# A nanobody against sigma factor SigB: interface swaps

The nanobody covered a largely helical surface of the Bacillota RNA polymerase sigma factor SigB, where aromatic and aliphatic side chains lay among mostly acidic neighbours.

Target sequence (possibly one domain of SigB): MSSASNKQLELWRQYTDTKNPAIKEQLIIEYSNIVKYIAGRLSIYFGSNVEYDDLIGYGIFGLIDAIEKFDINKGVKFETYASLRIRGSIIDSIRELDWVPSP

Starting nanobody (VHH): DVQLVESGGGLVHPGGSLRLSCAASGRTSSLKVMGWFRQAPGKDREFVAAIFLIRGNTYYADSVQGRFTISRDNDKNSVYLQMNSLKPEDTAVYYCAAGKSAALFILIEQYGYWGRGTQVTVSS

The two are predicted to dock like this:
């Protein structure tokens, strides 16, 4: 599932060369299915107390961070790198919402 | 049934500052995200900044990062855009927008409610 396409490789080359915000937006759209997948799994894990669309939004912060920090030349698949950051961003956001103050 | 009203636009010299306000009224309890978009003459409307209404997370377009700050009033459904170090390329009509979903909040299509806009002009 997580293999780069020719479109993905071209977007990455353009983004690396220019850091163009429009290309960054295209990368976000191109990889948004990873965010939806991870959010969906975590939504099942956390149950009905968490809205799916909110998890997607929190995951998009993680995806953006991954796009900005990823080095296409390091030989690691972007999807593998991004998945860790997306999951972390969602979980961190949920933990802050679920915080319970100690007496 | 959400109404958005922008204010605070105007004319400013390069390097100056402006603060935009957007007041949301009506059935605002379902809103998840508010943000600012802008449309320069001859260009498409583009994303500027967004704030998540529950947690307060913020995101900025690269062109304004470090210069603009979006914030909100916790007691009101109002958001603000503090614009510092303004440049002539910041000249645009600025629109407040709001949405019921935070998913893909950088995309204009996610926002169902819009203000009429306020003009910001940065003259050299």
């Amino acid at each position: 599932m997580s293999s780069a396409s020719n479109k993905q490789l071209e977007l990455w080359r353009q983004y690396t060369d220019t850091k163009n915000p429009a290309i960054k937006e295209q990368l976000i759209i191109e990889y948004s299915n990873i965010v939806k997948y991870i959010a969906g799994r975590l939504s099942i894990y956390f149950g009905s107390n968490v809205e799916y669309d909110d998890l997607i939004g929190y995951g998009i912060f993680g995806l953006i961070d991954a796009i900005e920090k990823f080095d296409i030349n390091k030989g690691v698949k972007f999807e593998t790198y991004a998945s860790l950051r997306i999951r972390g961003s969602i979980i961190d956001s949920i933990r802050e919402l679920d915080w319970v103050p100690s007496p | 049934d959400v109404q958005l009203v922008e204010s605070g636009g105007g004319l400013v010299h390069p390097g100056g500052s402006l603060r935009l306000s957007c007041a949301a009224s009506g059935r605002t309890s379902s809103l998840k995200v508010m943000g600012w978009f802008r449309q320069a003459p001859g260009k498409d409307r583009e994303f500027v900044a967004a704030i998540f209404l529950i947690r307060g997370n913020t995101y900025y377009a690269d062109s304004v990062q470090g210069r603009f700050t979006i914030s909100r009033d916790n007691d009101k459904n109002s958001v603000y855009l503090q614009m510092n170090s303004l440049k002539p390329e910041d000249t645009a009509v600025y629109y407040c927008a709001a949405g019921k979903s935070a998913a893909l909040f950088i995309l204009i299509e996610q926002y169902g409610y819009w203000g009429r806009g306020t003009q910001v002009t940065v003259s050299s």

Every effect reported here rests on a model's assessment of the interface, so structures and outcomes alike were computed, not measured. Each variant was made from and compared with the best design so far, called the reference. Swaps always refer to the binder, and numbering runs sequentially along each chain, not by an antibody scheme.

## 1. L107→E

L107, in CDR3, rested against target I29. Swapping it for glutamate was predicted to impair binding, and the starting design remained the reference. The variant could not be placed reliably on the target. A carboxylate was probably a poor partner for isoleucine, especially near the target's acidic E25.

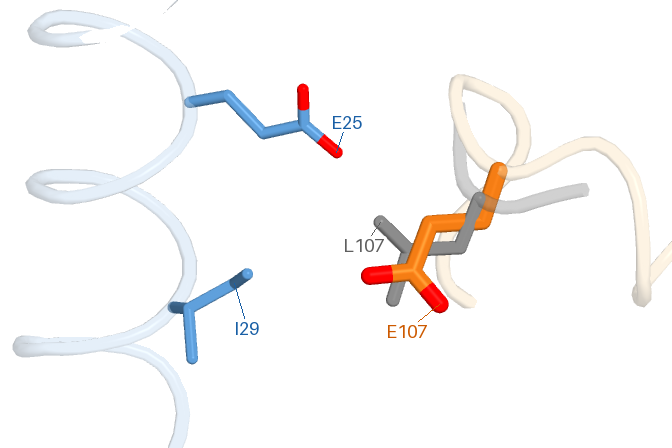
L107→E beside target E25 and I29, with the old side chain gray, the new one orange and target residues blue. Here and below, any dashes link polar atoms that lie close in one sampled model; the discussion ignores those that don't recur across predictions.

## 2. K32→Y and F52→D

K32 in CDR1 formed salt bridges with target E51 and D54, while F52 in CDR2 lay on target G57, Y58 and F61. The double swap was predicted to bind far more weakly. No dependable complex emerged. Losing the salt bridges or putting a charge against aromatic rings could each have been responsible.

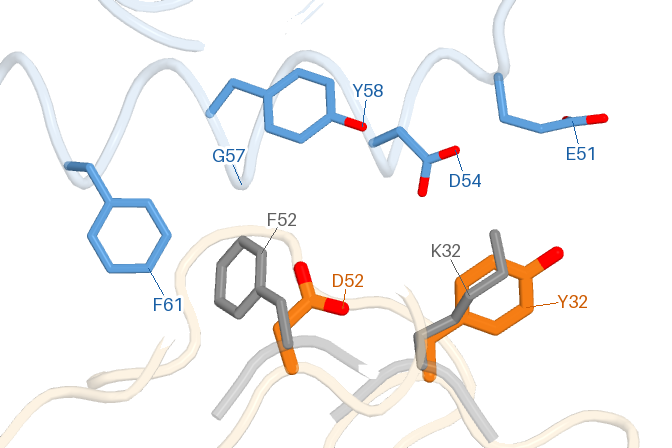
K32→Y and F52→D with target E51, D54, G57, Y58 and F61.

## 3. F52→K and Y59→F

Both CDR2 rings touched target F61, with F52 also reaching target G57 and Y58, and Y59 reaching target I64. The modelled interaction got much weaker, and its geometry was uncertain. Lysine may have suited the nonpolar patch badly, although the missing tyrosine hydroxyl could also have mattered.

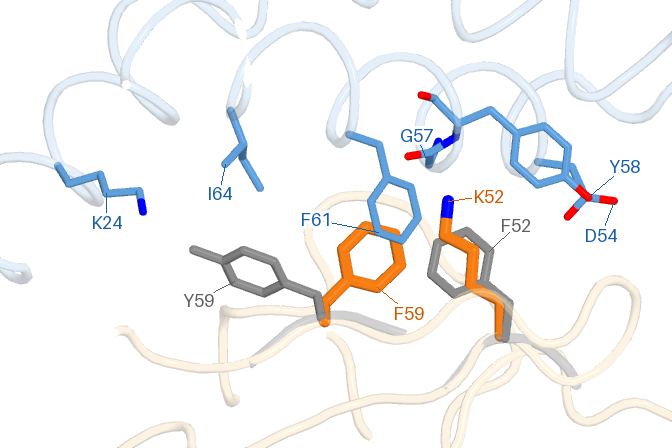
F52→K and Y59→F laid onto the earlier design's pose, near target G57, Y58, F61 and I64.

## 4. S101→R

S101 in CDR3 touched target D53 and hydrogen-bonded to it. Arginine here was predicted to be neutral and was not kept. It made a salt bridge with that aspartate, and the backbone of binder A102 gained a hydrogen bond to it, but binder A103 no longer packed against it. The gains and losses apparently balanced.

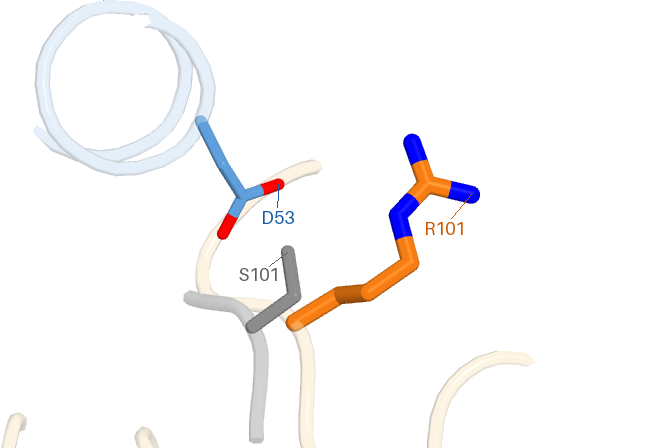
S101→R next to target D53.

## 5. R55→Y and I106→K

R55 in CDR2 lay along target Y58, S93 and L97, with a hydrogen bond to the serine and a salt bridge to target E96. I106 in CDR3 contacted target E25 and I28. This variant was a far poorer predicted binder, with no trustworthy pose. Tyrosine may have fitted badly, or lysine may have spoiled the nonpolar contact with target I28.

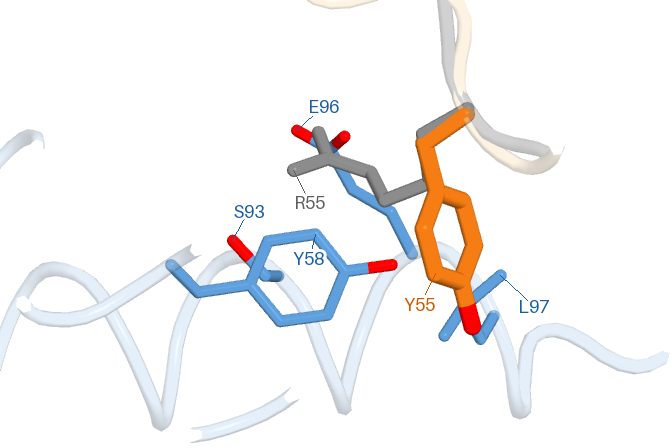
R55→Y laid onto the earlier design's pose, among target Y58, S93, E96 and L97.

## 6. T58→V and Y59→W

In CDR2, T58 only grazed target F61, whereas Y59 packed against target F61 and I64. Together the swaps were predicted to be deleterious. The binder's placement was uncertain, so contacts offered no explanation, though tryptophan may have been too bulky here.

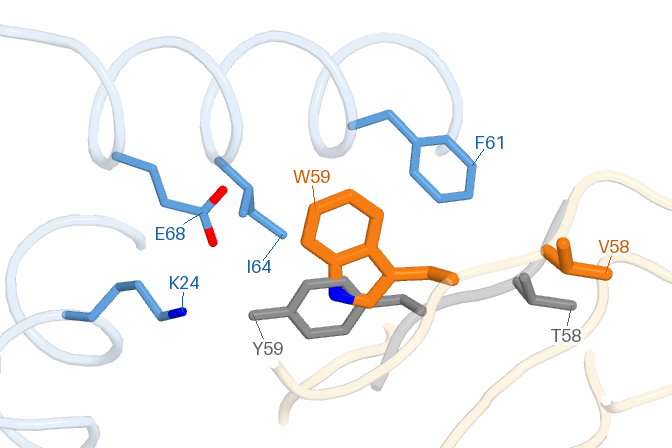
T58→V and Y59→W near target K24, F61, I64 and E68.

## 7. F105→W

F105 in CDR3 sat on target I60 and F61. With tryptophan, the nanobody was predicted to bind far more tightly, and this variant became the reference.

W105 kept both contacts, extended to target G57 and I64, and hydrogen-bonded to the glycine's backbone. Glycine leaves a helix's backbone exposed, which probably made room for the larger ring and gave its NH a partner. In this model, binder Y59 also hydrogen-bonded to target K24, and binder L107 reached target E25.

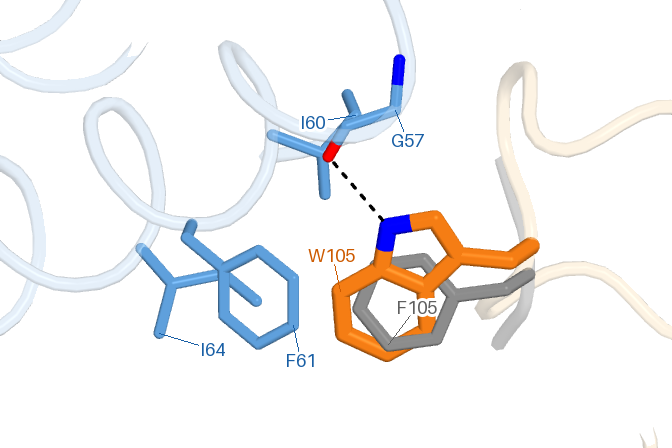
F105→W against target G57, I60, F61 and I64.

## 8. F52→Y and T58→K

F52 covered target G57, Y58 and F61, and binder T58 just brushed the last of these. The pair of swaps was predicted to impair binding severely.

Y52 hydrogen-bonded to target D54 and packed on it and target Y58, but left target G57 and F61. K58 remained peripheral. Binder R55 also lost its hydrogen bond to target S93 and salt bridge to target E96. The new hydroxyl may have drawn the ring off its patch, though the lysine's share was not isolated.

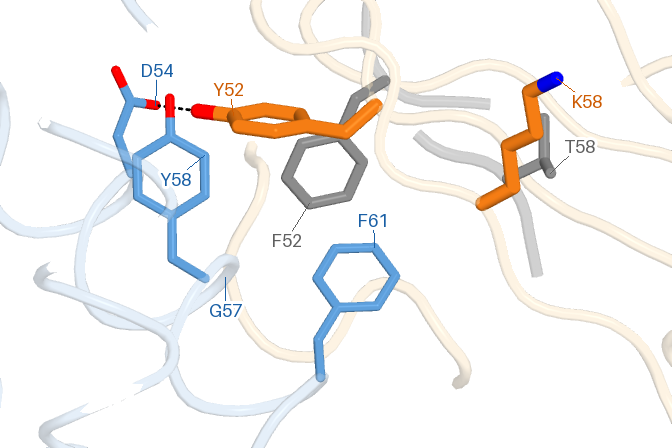
F52→Y and T58→K with target D54, G57, Y58 and F61.

## 9. N57→Q and L107→Y

N57 in CDR2 touched target F61, and L107 lay against target E25 and I29. The resulting variant was a poorer predicted binder. Q57 added a contact with target Y58 and a hydrogen bond to target S93, while Y107 kept only target I29. A rigid ring may have fitted worse than leucine, but either swap could have carried the cost.

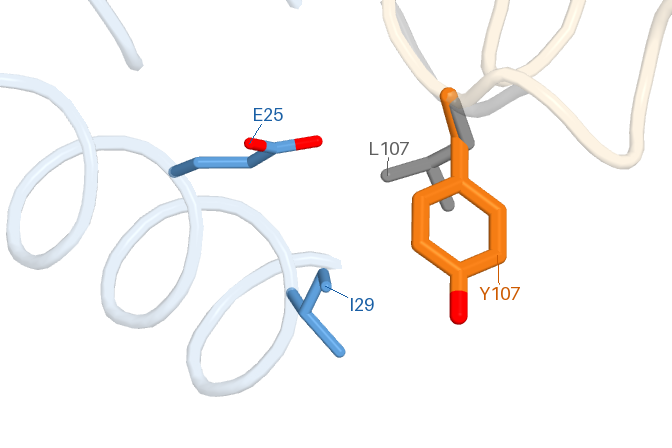
L107→Y beside target E25 and I29.

## 10. N57→F and L107→Y

The same two residues were changed, N57 on target F61 and L107 on target E25 and I29. The modelled interaction became far weaker than the reference's. F57 packed on target Y58 and F61, and Y107 again held only target I29. This differed from variant 9 only at binder position 57, suggesting that a flexible polar side chain suited that spot better than a ring unable to hydrogen-bond.

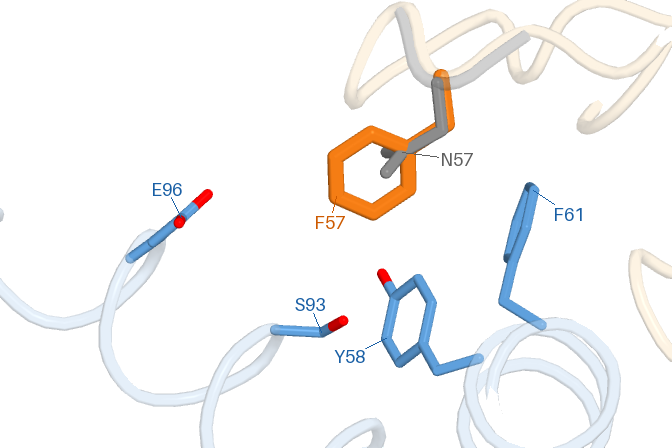
N57→F near target Y58, F61, S93 and E96.

## 11. L104→N

L104 in CDR3 packed against target I60. Asparagine was predicted to weaken binding. It made only glancing contact with target I56 and I60, and a short polar amide probably could not replace leucine's hydrophobic cover.

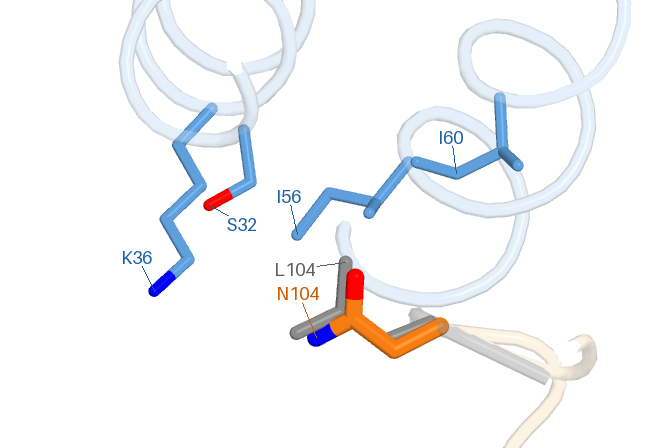
L104→N with target S32, K36, I56 and I60.

## 12. F52→Y and Y59→F

F52 rested on target G57, Y58 and F61, while Y59 packed on target I64 and hydrogen-bonded to target K24. Moving a hydroxyl from one ring to the other was predicted to be strongly deleterious. The model gave no reliable arrangement. F59 could not have made the bond to the lysine, and Y52 may have been displaced as in variant 8.

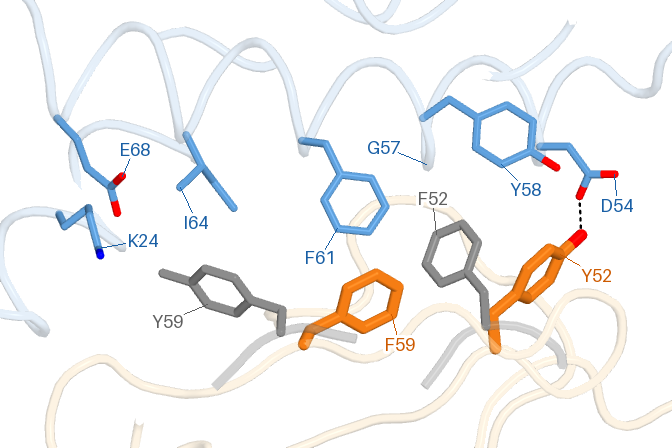
F52→Y and Y59→F among target K24, D54, G57, Y58, F61 and I64.

## 13. Y59→Q and W105→Y

Y59 engaged target K24 and I64. W105 spanned target G57, I60, F61 and I64 and bonded to the glycine's backbone. Predicted binding fell sharply, and the pose was unresolved. Both swaps shrank side chains that met target I64, perhaps uncovering much of the nonpolar patch.

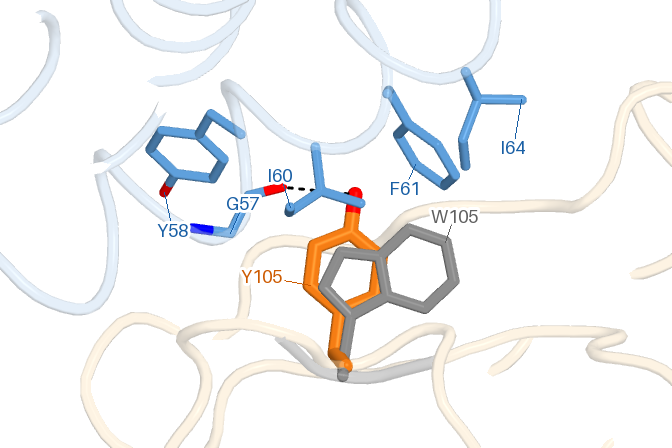
W105→Y against target G57, Y58, I60, F61 and I64.

## 14. K32→N and L107→Y

K32 paired with target E51 and D54, and L107 contacted target E25 and I29. This variant was predicted to bind much more weakly and had no well-defined pose. Neutral asparagine could not form the salt bridges, a plausible cause, but Y107 had also appeared in two other poorer predicted binders.

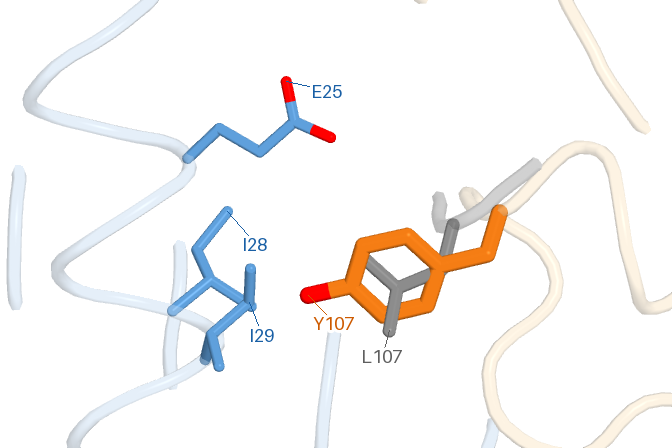
L107→Y with target E25, I28 and I29.

## 15. R55→L and N57→R

R55 packed on target Y58, S93, E96 and L97, hydrogen-bonding to the serine and pairing with the glutamate. N57 touched target F61. These swaps were predicted to improve binding, and both passed into the new reference.

L55 gave up the polar bonds but still packed on target Y58, E96 and L97. R57 stayed on target F61 and took over a hydrogen bond to target S93. The two may have divided the work, with leucine supplying nonpolar surface and arginine the polar reach.

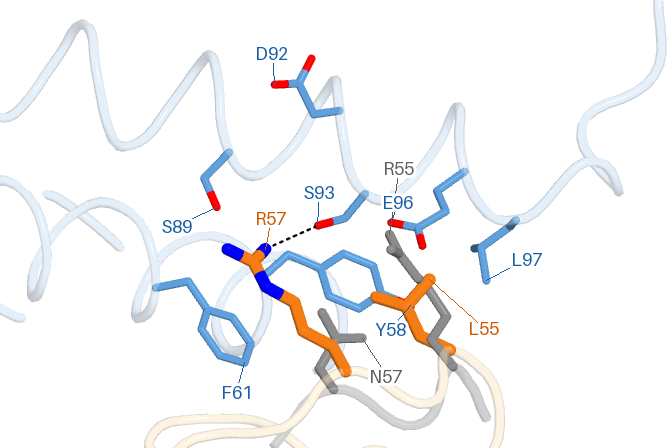
R55→L and N57→R near target Y58, F61, S93, E96 and L97.

## 16. F52→L and I54→R

F52 lay on target G57, Y58 and F61, while binder I54, also in CDR2, scarcely reached target L97. The variant was a better predicted binder and became the reference.

L52 retained target Y58 and F61. R54 formed a salt bridge with target D54 and packed on target L97. Binder L55 gained contact with target S93, whereas binder R57 lost its hydrogen bond there and binder Y59 lost a contact with target F61. The new charge pair may have helped while leucine preserved nonpolar packing, but neither swap was tested alone.

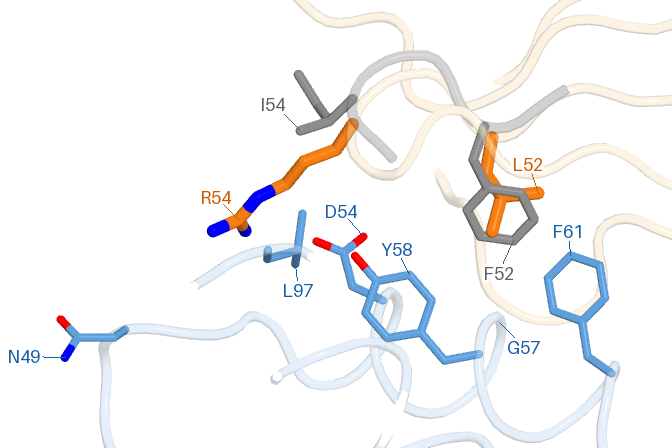
F52→L and I54→R with target D54, G57, Y58, F61 and L97.

## The resulting design

Variant 16 was the best overall, carrying F52→L, I54→R, R55→L, N57→R and F105→W. It was a far better predicted binder than the starting nanobody, with a confidently modelled interface.

Final sequence: DVQLVESGGGLVHPGGSLRLSCAASGRTSSLKVMGWFRQAPGKDREFVAAILLRLGRTYYADSVQGRFTISRDNDKNSVYLQMNSLKPEDTAVYYCAAGKSAALWILIEQYGYWGRGTQVTVSS

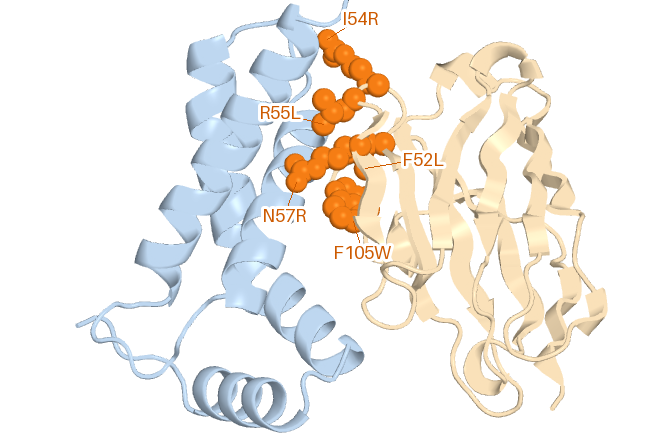
The final complex, with the target pale blue, the binder pale orange and side chains that differ from the start as orange spheres.

## What this target wants

The predictions favored hydrophobic cover of the target helix bearing G57, Y58, I60, F61 and I64. The clearest preference was tryptophan at binder 105, combining broad packing with a backbone hydrogen bond. Leucine at binder 104 covered target I60, and leucines at binder 52 and 55 met target Y58. Binder I106 and L107 supplied aliphatic contacts with target I28 and I29.

Around this core, the best models placed binder K32 and R54 against the acidic patch of target E51 and D54, binder R57 on target F61, and binder Y59 and framework D62 against target K24. Serine sufficed at binder 101.

The predictions disfavored asparagine at binder 104, glutamate at 107 and phenylalanine at 57. Evidence from paired swaps also argued, less firmly, against charged or hydroxyl-bearing side chains at binder 52, tyrosine at 107, and replacing K32 or Y59. An added salt bridge or hydrogen bond did not ensure a predicted gain when packing was lost nearby.